The target was bacterial 5-hydroxyisourate hydrolase.

Target sequence: MRRTTRSFLLVLVGSIGVWEAAGHSAESEGKPVATSQLSTHVLNTTTGKPAAGVLVVLHRQAGQDWDELKRAETDGRGRVSDLSVPEKALPAGTYRFVFETGKYFESQGTSTFFPRVEIIFVIEKTDEHYHVPLLISPYGYSTYRGS

Starting minibinder sequence: MNYREKQALDLNQELRIIYLGIKLGGNPEIIISTFAGYYTGMSREALEKIFNTLYENGEFDDLGDVEEVRAAQIEIFRRFLEAYERARQ

The predicted pose of the binder on its target:
């Protein structure tokens, strides 16, 4: 029980899973859309501001290779909210984000140690939201799964 | 997803990345005021209701030591509201 339902991240609002239960504004949220949703958010920790214009490419593992599924640039808030395929949930599997952070820093006039950042992650439950933010500086980065 | 649900999702994701950005050495005032500026179209009451729901639901508890994270998020949100009010001036 926990939180489930959240597809809500867009349809949010949360609710129940793994064990959480808690406090949802629970009325009729019906279950309009139980889909897997994948998003990211890029913060430049050196400037303290969102990193806009970062190209993000999503892949799914296919055997020993990676199939590109989608690409988009982060918006003025540093977000990409359209990485899921609206018409169908992303299936369970291993995925990779590629963030072209070297080109981003180059456009800012800044050298970086990393030509790009790749984050590999697993989707197991297709009715959950997966938010995988990236925090970057020229010589370091960090990621975390949000809920 | 309706519009209110999207607002709550956005605020949850921003309060989490603010916490992590500060923990990684980002300047708290710059980070907080930048994100707060995106919310000037919402009423203070709506922001407070959303935060209280997120906090009571434990939405930040997986970020670290629960007592430390909870205290930090209360302080972050307090400063977020201060920056939000300045941005609405």
């Amino acid at each position: 029980m926990r939180r489930t339902t959240r597809s809500f991240l867009l349809v949010l609002v949360g609710s129940i899973g793994v064990w959480e239960a808690a406090g949802h504004s629970a009325e009729s949220e019906g279950k309009p859309v139980a889909t897997s949703q994948l998003s990211t958010h890029v913060l430049n920790t050196t400037t303290g501001k969102p990193a806009a214009g970062v190209l993000v490419v999503l892949h799914r593992q296919a055997g020993q290779d990676w199939d590109e599924l989608k690409r988009a640039e982060t918006d003025g808030r540093g977000r990409v909210s359209d990485l899921s395929v609206p018409e169908k949930a992303l299936p369970a599997g291993t995925y990779r984000f590629v963030f072209e952070t070297g080109k981003y820093f180059e456009s800012q006039g800044t050298s970086t140690f990393f030509p790009r950042v790749e984050i590999i992650f697993v989707i197991e439950k297709t009715d959950e939201h997966y938010h995988v933010p990236l925090l970057i500086s020229p010589y370091g980065y960090s990621t975390y799964r949000g809920s | 997803m309706n519009y209110r649900e999207k607002q709550a999702l956005d605020l949850n994701q921003e309060l989490r990345i603010i916490y992590l950005g500060i923990k990684l050495g980002g300047n708290p005032e710059i980070i907080i005021s930048t994100f707060a500026g995106y919310y000037t179209g919402m009423s203070r009451e709506a922001l407070e209701k959303i935060f209280n729901t997120l906090y009571e639901n434990g939405e930040f508890d997986d970020l670290g030591d629960v007592e430390e994270v909870r205290a930090a998020q209360i302080e972050i949100f307090r400063r977020f509201l201060e920056a939000y009010e300045r941005a609405r001036q």

All structures and outcomes described here were computed, and none was measured.

## Variant 1: D62H

D62H replaced a helix 4 aspartate that had no persistent contact with the target. The variant was predicted to bind more loosely than the starting design, which remained the running best. It could not be placed reliably on the target, so contacts offered no explanation.

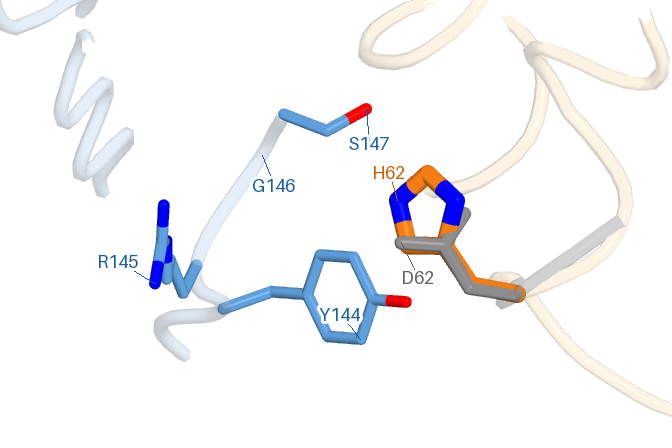
D62H overlaid on the earlier pose, with the old side chain gray, the new one orange and target residues Tyr144 to Ser147 blue. Each close-up shows one of several predicted models, with close polar atoms joined by dashes; the text counts only contacts that most of the models share.

## Variant 2: L20M

Binder Leu20, in helix 1, rested against target Tyr144. Swapping in L20M gave a stronger predicted binder, which became the running best. Met20 kept that contact and also reached target Leu135, probably because methionine is longer and more flexible. The binder shifted, bringing its Tyr3 and Lys6 against target Val33 and its Leu9 against target Ser147.

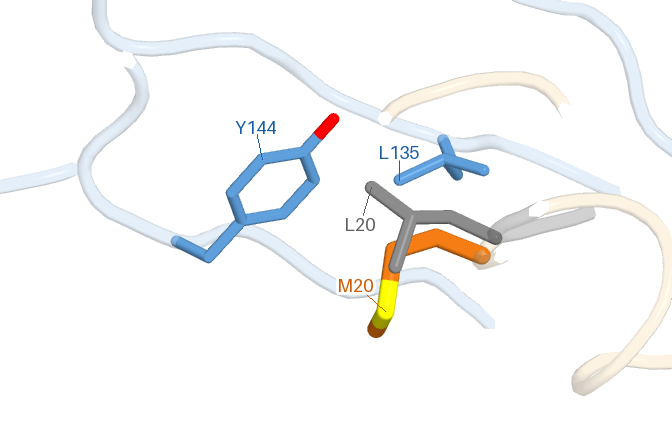
L20M with target Leu135 and Tyr144.

## Variant 3: L24F/R44Y/K49T

Binder Leu24, in helix 1, contacted target Leu135, while Arg44 and Lys49 in binder helix 3 had no steady partners. Predicted binding under L24F/R44Y/K49T was preserved, and the mutations were not kept. Phe24 touched target Leu135 and Ser142, but binder Met20 lost Leu135, suggesting an even trade. Both helix 3 positions stayed unengaged.

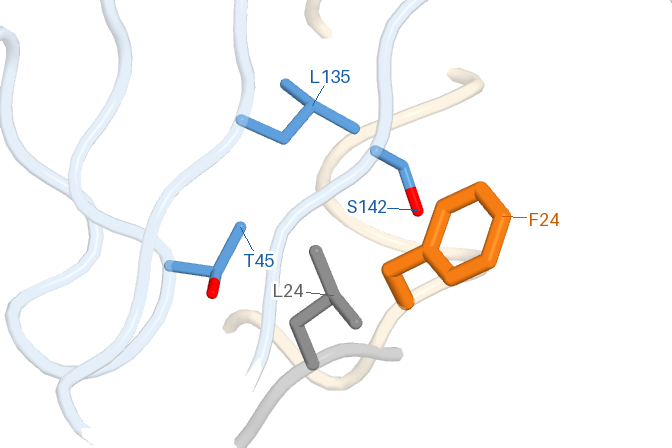
L24F with target Thr45, Leu135 and Ser142.

## Variant 4: I31T

I31T altered a helix 2 isoleucine that lay against target Gly48. The variant was predicted to bind far more loosely than the running best and was dropped. No dependable binding mode emerged, although the loss of nonpolar surface may have been costly in this sequence background.

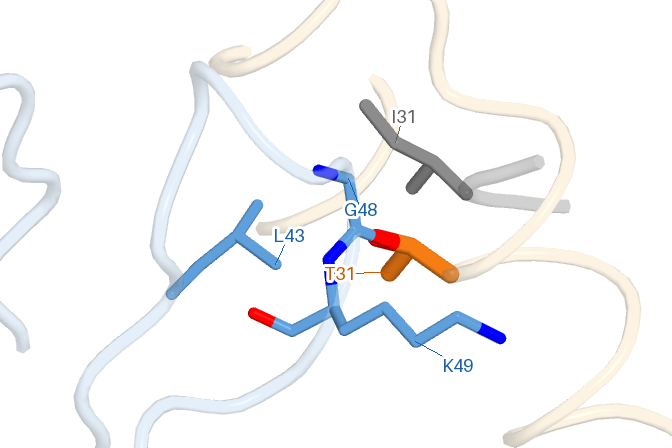
I31T overlaid on the earlier pose, with target Leu43, Gly48 and Lys49.

## Variant 5: K49E

K49E reversed the charge of binder Lys49, which had no lasting target contact. With this swap, the binder was expected to bind much like the running best, which stood. Glu49 found no partner either, and a shift that separated binder Tyr3 from target Val33 had little apparent cost.

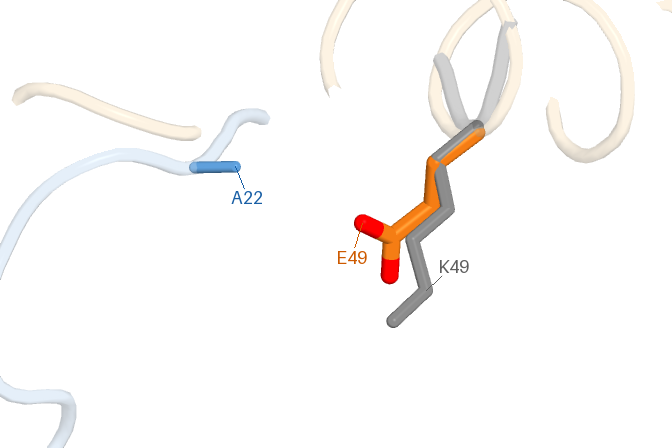
K49E with target Ala22, the old binder overlaid on the new pose.

## Variant 6: D10N

Binder Asp10, in helix 1, only grazed target Arg79. Predicted binding under D10N was impaired, and aspartate was retained. Asn10 still brushed the arginine, while binder Tyr3 and Lys6 moved off target Val33. Removing a negative charge plausibly weakened an attraction to Arg79 that needed no close contact.

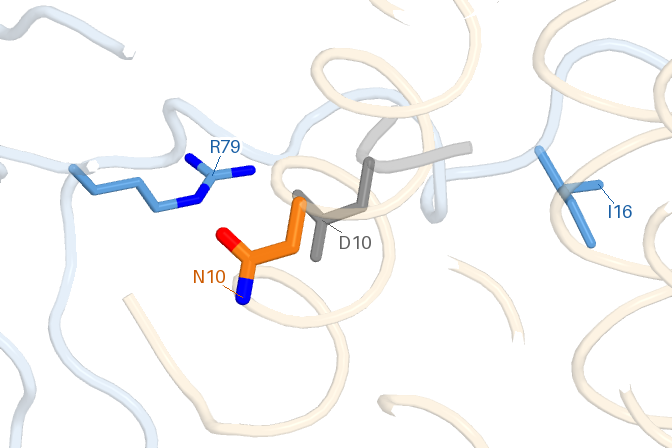
D10N with target Ile16 and Arg79.

## Variant 7: Y3Q/E14V/K49I

In binder helix 1, Tyr3 touched target Gly30, Lys31 and Val33 and hydrogen-bonded to the Lys31 backbone. Binder Glu14 formed a salt bridge with target Arg79, and binder Lys49 was unengaged. Y3Q/E14V/K49I was predicted to bind far more loosely than the running best and was discarded. Its position on the target was uncertain. Loss of the salt bridge was a likely contributor, but the mutations were not separated.

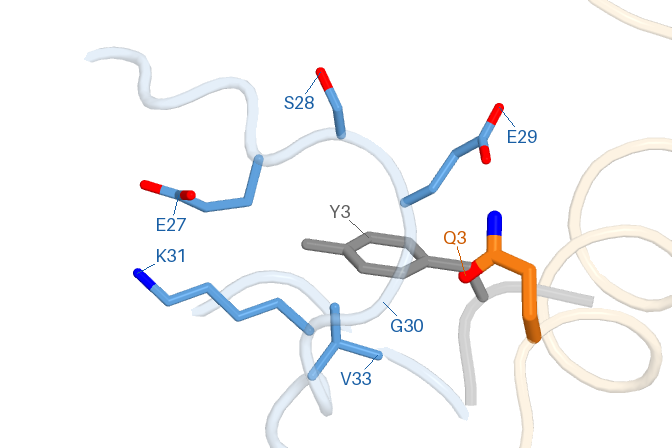
Y3Q overlaid on the earlier pose, with target Glu27 to Lys31 and Val33.

## Variant 8: G21W

Binder Gly21, in helix 1, lay just within reach of target Leu43, Thr45 and Leu135. Swapping in G21W gave a much weaker predicted binder, so glycine stayed. The complex could not be modelled with confidence, probably because the bulky indole had no room where the helix approached the target.

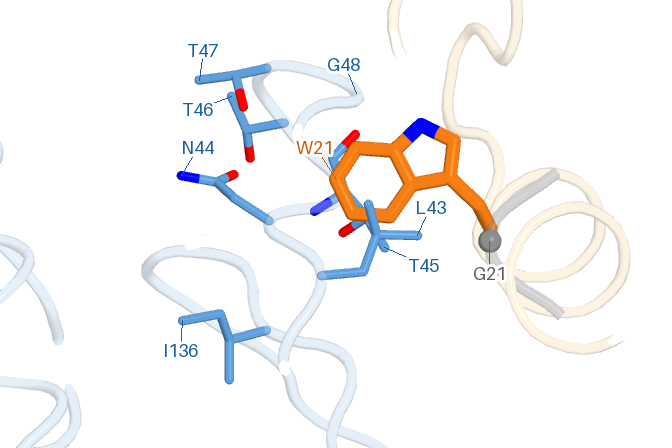
G21W overlaid on the earlier pose, with target Leu43 to Gly48 and Ile136.

## Variant 9: Y38D

Binder Tyr38, in helix 2, leaned against target Arg77. Computed binding under Y38D was severely impaired, and the mutation was rejected. In a shifted pose, Asp38 kept the contact and even formed a salt bridge with Arg77. The charge pair apparently could not replace a broad aromatic surface against the arginine.

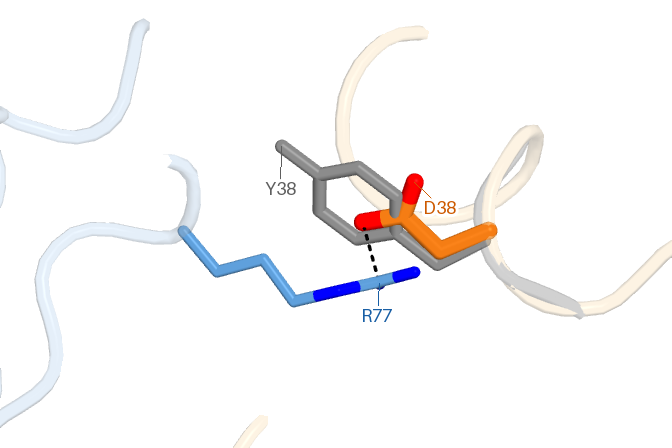
Y38D with target Arg77, the old binder overlaid on the new pose.

## Variant 10: T34K

T34K replaced a helix 2 threonine that sat against target Pro50. The variant was predicted to bind more loosely than the running best and was set aside. Lys34 still met Pro50 as the binder shifted, so contacts alone did not explain the loss. A positive charge near target Lys49 may have been unfavorable.

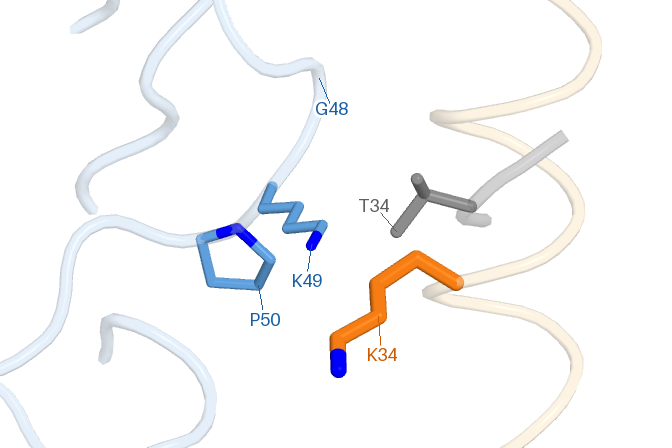
T34K with target Gly48, Lys49 and Pro50.

## Variant 11: M1L

The binder's N-terminal Met1 made glancing contact with target Pro32 and Val33. With M1L swapped in, predicted binding roughly matched the running best, which was retained. Leu1 skimmed target Thr35, and binder Tyr3 and Lys6 left Val33, suggesting that these peripheral contacts mattered little.

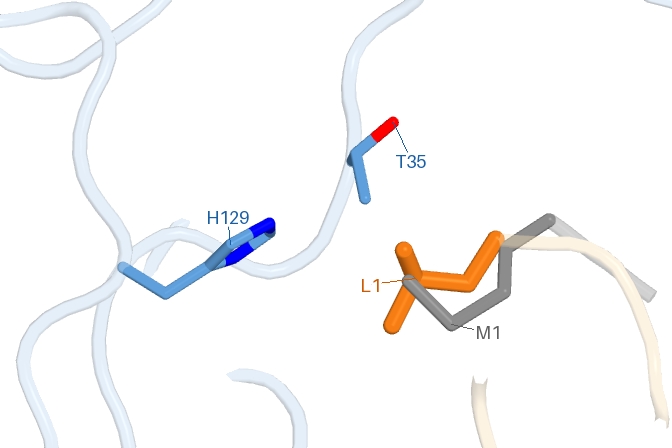
M1L with target Thr35 and His129, the old binder overlaid on the new pose.

## Variant 12: E14Y

E14Y removed the binder glutamate that paired with target Arg79. Predicted binding under this mutation was greatly impaired, and Glu14 was kept. No reliable arrangement of the complex resulted. Tyrosine is neutral and larger, so the lost salt bridge, perhaps with added crowding, was the likely cause.

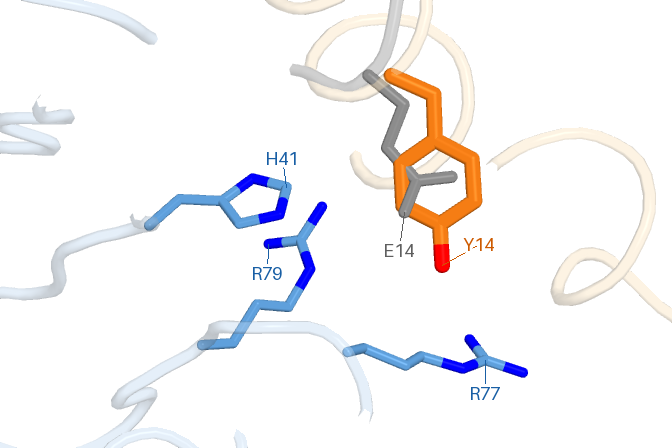
E14Y overlaid on the earlier pose, with target His41, Arg77 and Arg79.

## Variant 13: R16E

Binder Arg16, in helix 1, hydrogen-bonded to the backbone of target Arg145. R16E was predicted to bind far more tightly than the running best and was carried forward with L20M. Glu16 settled against target Ser147, hydrogen-bonding to its backbone and side chain, and a shift brought binder Leu24 onto target Ser142. The new bonds probably helped, as might the removal of a positive charge near target arginines.

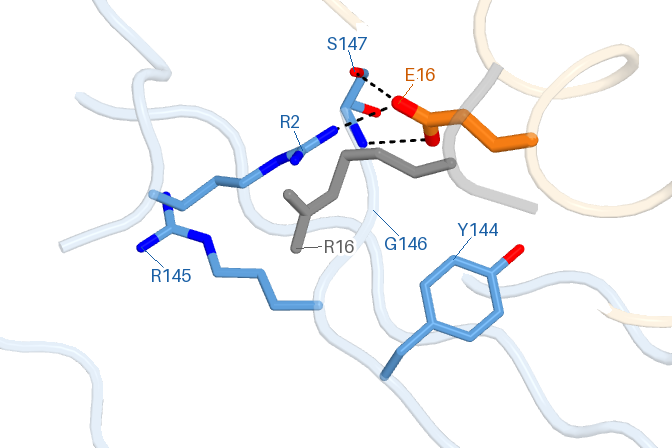
R16E with target Arg2 and Tyr144 to Ser147.

## Variant 14: K49A

Binder Lys49 still lacked a steady target partner. Swapping in K49A left predicted binding about level with the running best, and the mutation was not adopted. Ala49 was likewise unengaged, consistent with a position outside the interface. Binder Leu24 lost target Ser142 without evident penalty.

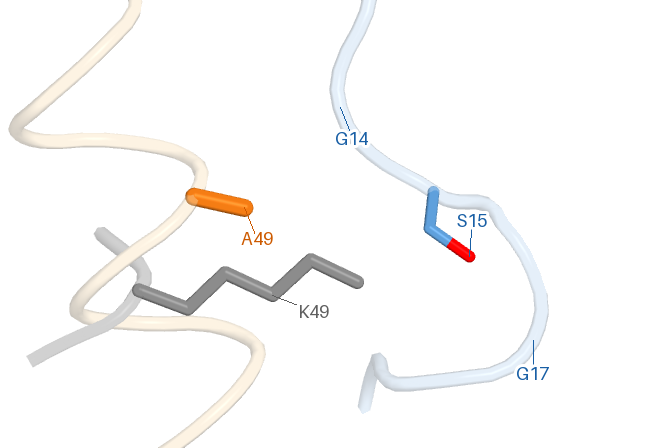
K49A with target Gly14, Ser15 and Gly17.

## Variant 15: A8L/E14D/E59Y

In binder helix 1, Ala8 had no regular partner and Glu14 paired with target Arg79. Binder Glu59, in helix 4, lightly touched target Arg6 and Ser147. Modelled binding under A8L/E14D/E59Y was preserved, leaving the running best unchanged. Leu8 stayed unengaged, and Tyr59 grazed target Phe8. Asp14 maintained the salt bridge, suggesting that charge mattered more than length there.

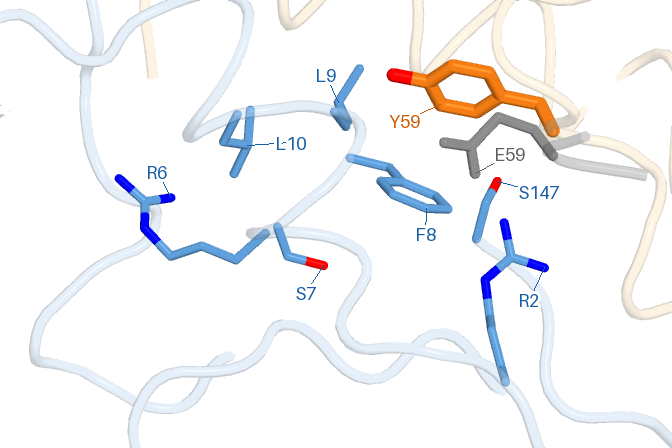
E59Y with target Arg2, Arg6 to Leu10 and Ser147.

## Variant 16: G26D

Binder Gly26, in the loop after helix 1, made marginal contact with target Thr45. G26D was predicted to bind more loosely than the running best and was dropped. Asp26 pressed against Thr45, and the shifted binder brought its Asp62 against target Arg3. The added contacts did not explain the loss, though partly burying a carboxylate may have been costly.

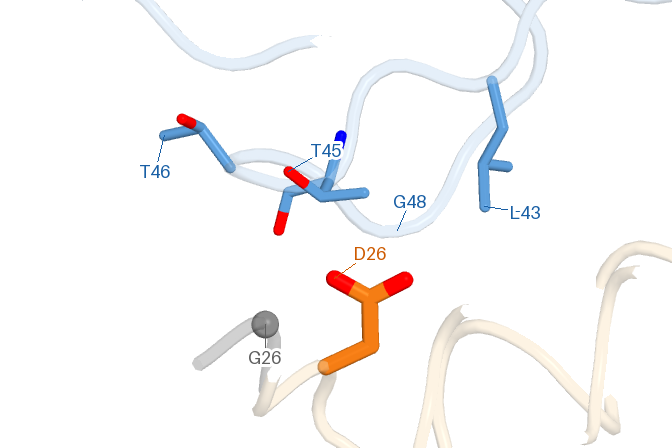
G26D with target Leu43, Thr45, Thr46 and Gly48.

## Variant 17: G26A/I31T/D62H

Binder Gly26 brushed target Thr45, binder Ile31 lay against target Gly48, and binder Asp62 grazed target Met1 and Arg3. Swapping in G26A/I31T/D62H gave a stronger predicted binder, and all three mutations were kept.

Ala26 rested on Thr45, while Thr31 contacted target Leu43 and hydrogen-bonded to the Gly48 backbone. His62 only skimmed target Arg3 and Arg145 to Ser147. In the shifted pose, binder Gln13 gained a hydrogen bond to target His129, and the backbone of binder Tyr38 gained one to target Arg77. Binder Leu24 lost target Ser142.

I31T and D62H had each weakened predicted binding alone in earlier backgrounds. Their effects therefore appeared to depend on the surrounding sequence, and no single mutation could be credited.

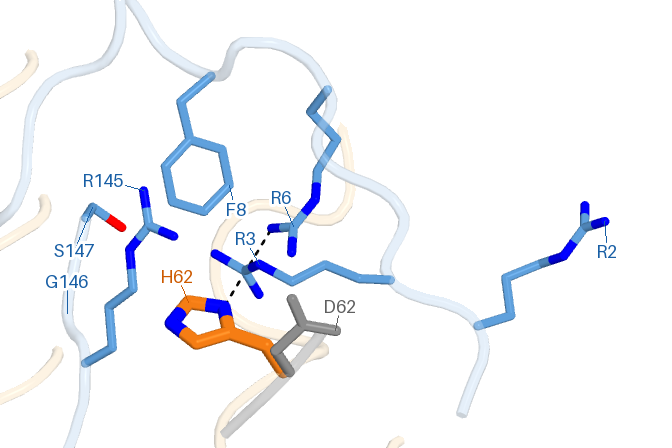
D62H with target Arg2, Arg3, Arg6, Phe8 and Arg145 to Ser147.

## Final design and target preferences

The best design carried R16E/L20M/G26A/I31T/D62H and was predicted to bind far better than the start, with a confidently modelled interface.

Final sequence: MNYREKQALDLNQELEIIYMGIKLGANPEITISTFAGYYTGMSREALEKIFNTLYENGEFDHLGDVEEVRAAQIEIFRRFLEAYERARQ

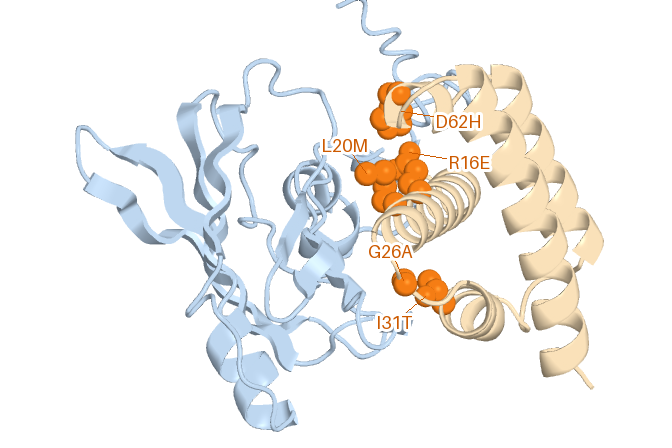
The final complex, with the target pale blue, the binder pale orange and side chains that differ from the start as orange spheres.

In binder helix 1, the predictions favored acidic residues at positions 10 and 14 near target Arg79, and glutamate at 16 against target Ser147. They also favored methionine at 20, spanning target Leu135 and Tyr144. Binder Gln13 hydrogen-bonded to target Arg79, His129 and Ser147, while binder Ile17 and Phe35 covered target His41 and Leu43, although none of these binder positions was varied.

Elsewhere on the binder, the predictions favored small residues at 21 and 26 near target Thr45, threonine at 34 on target Pro50, and tyrosine at 38 against target Arg77. Threonine at 31 and histidine at 62 were favored only as part of the final combination, and position 49 appeared tolerant. The changes to avoid were neutralizing position 10 or 14, adding bulk at 21, placing lysine at 34, and introducing aspartate at 26 or 38.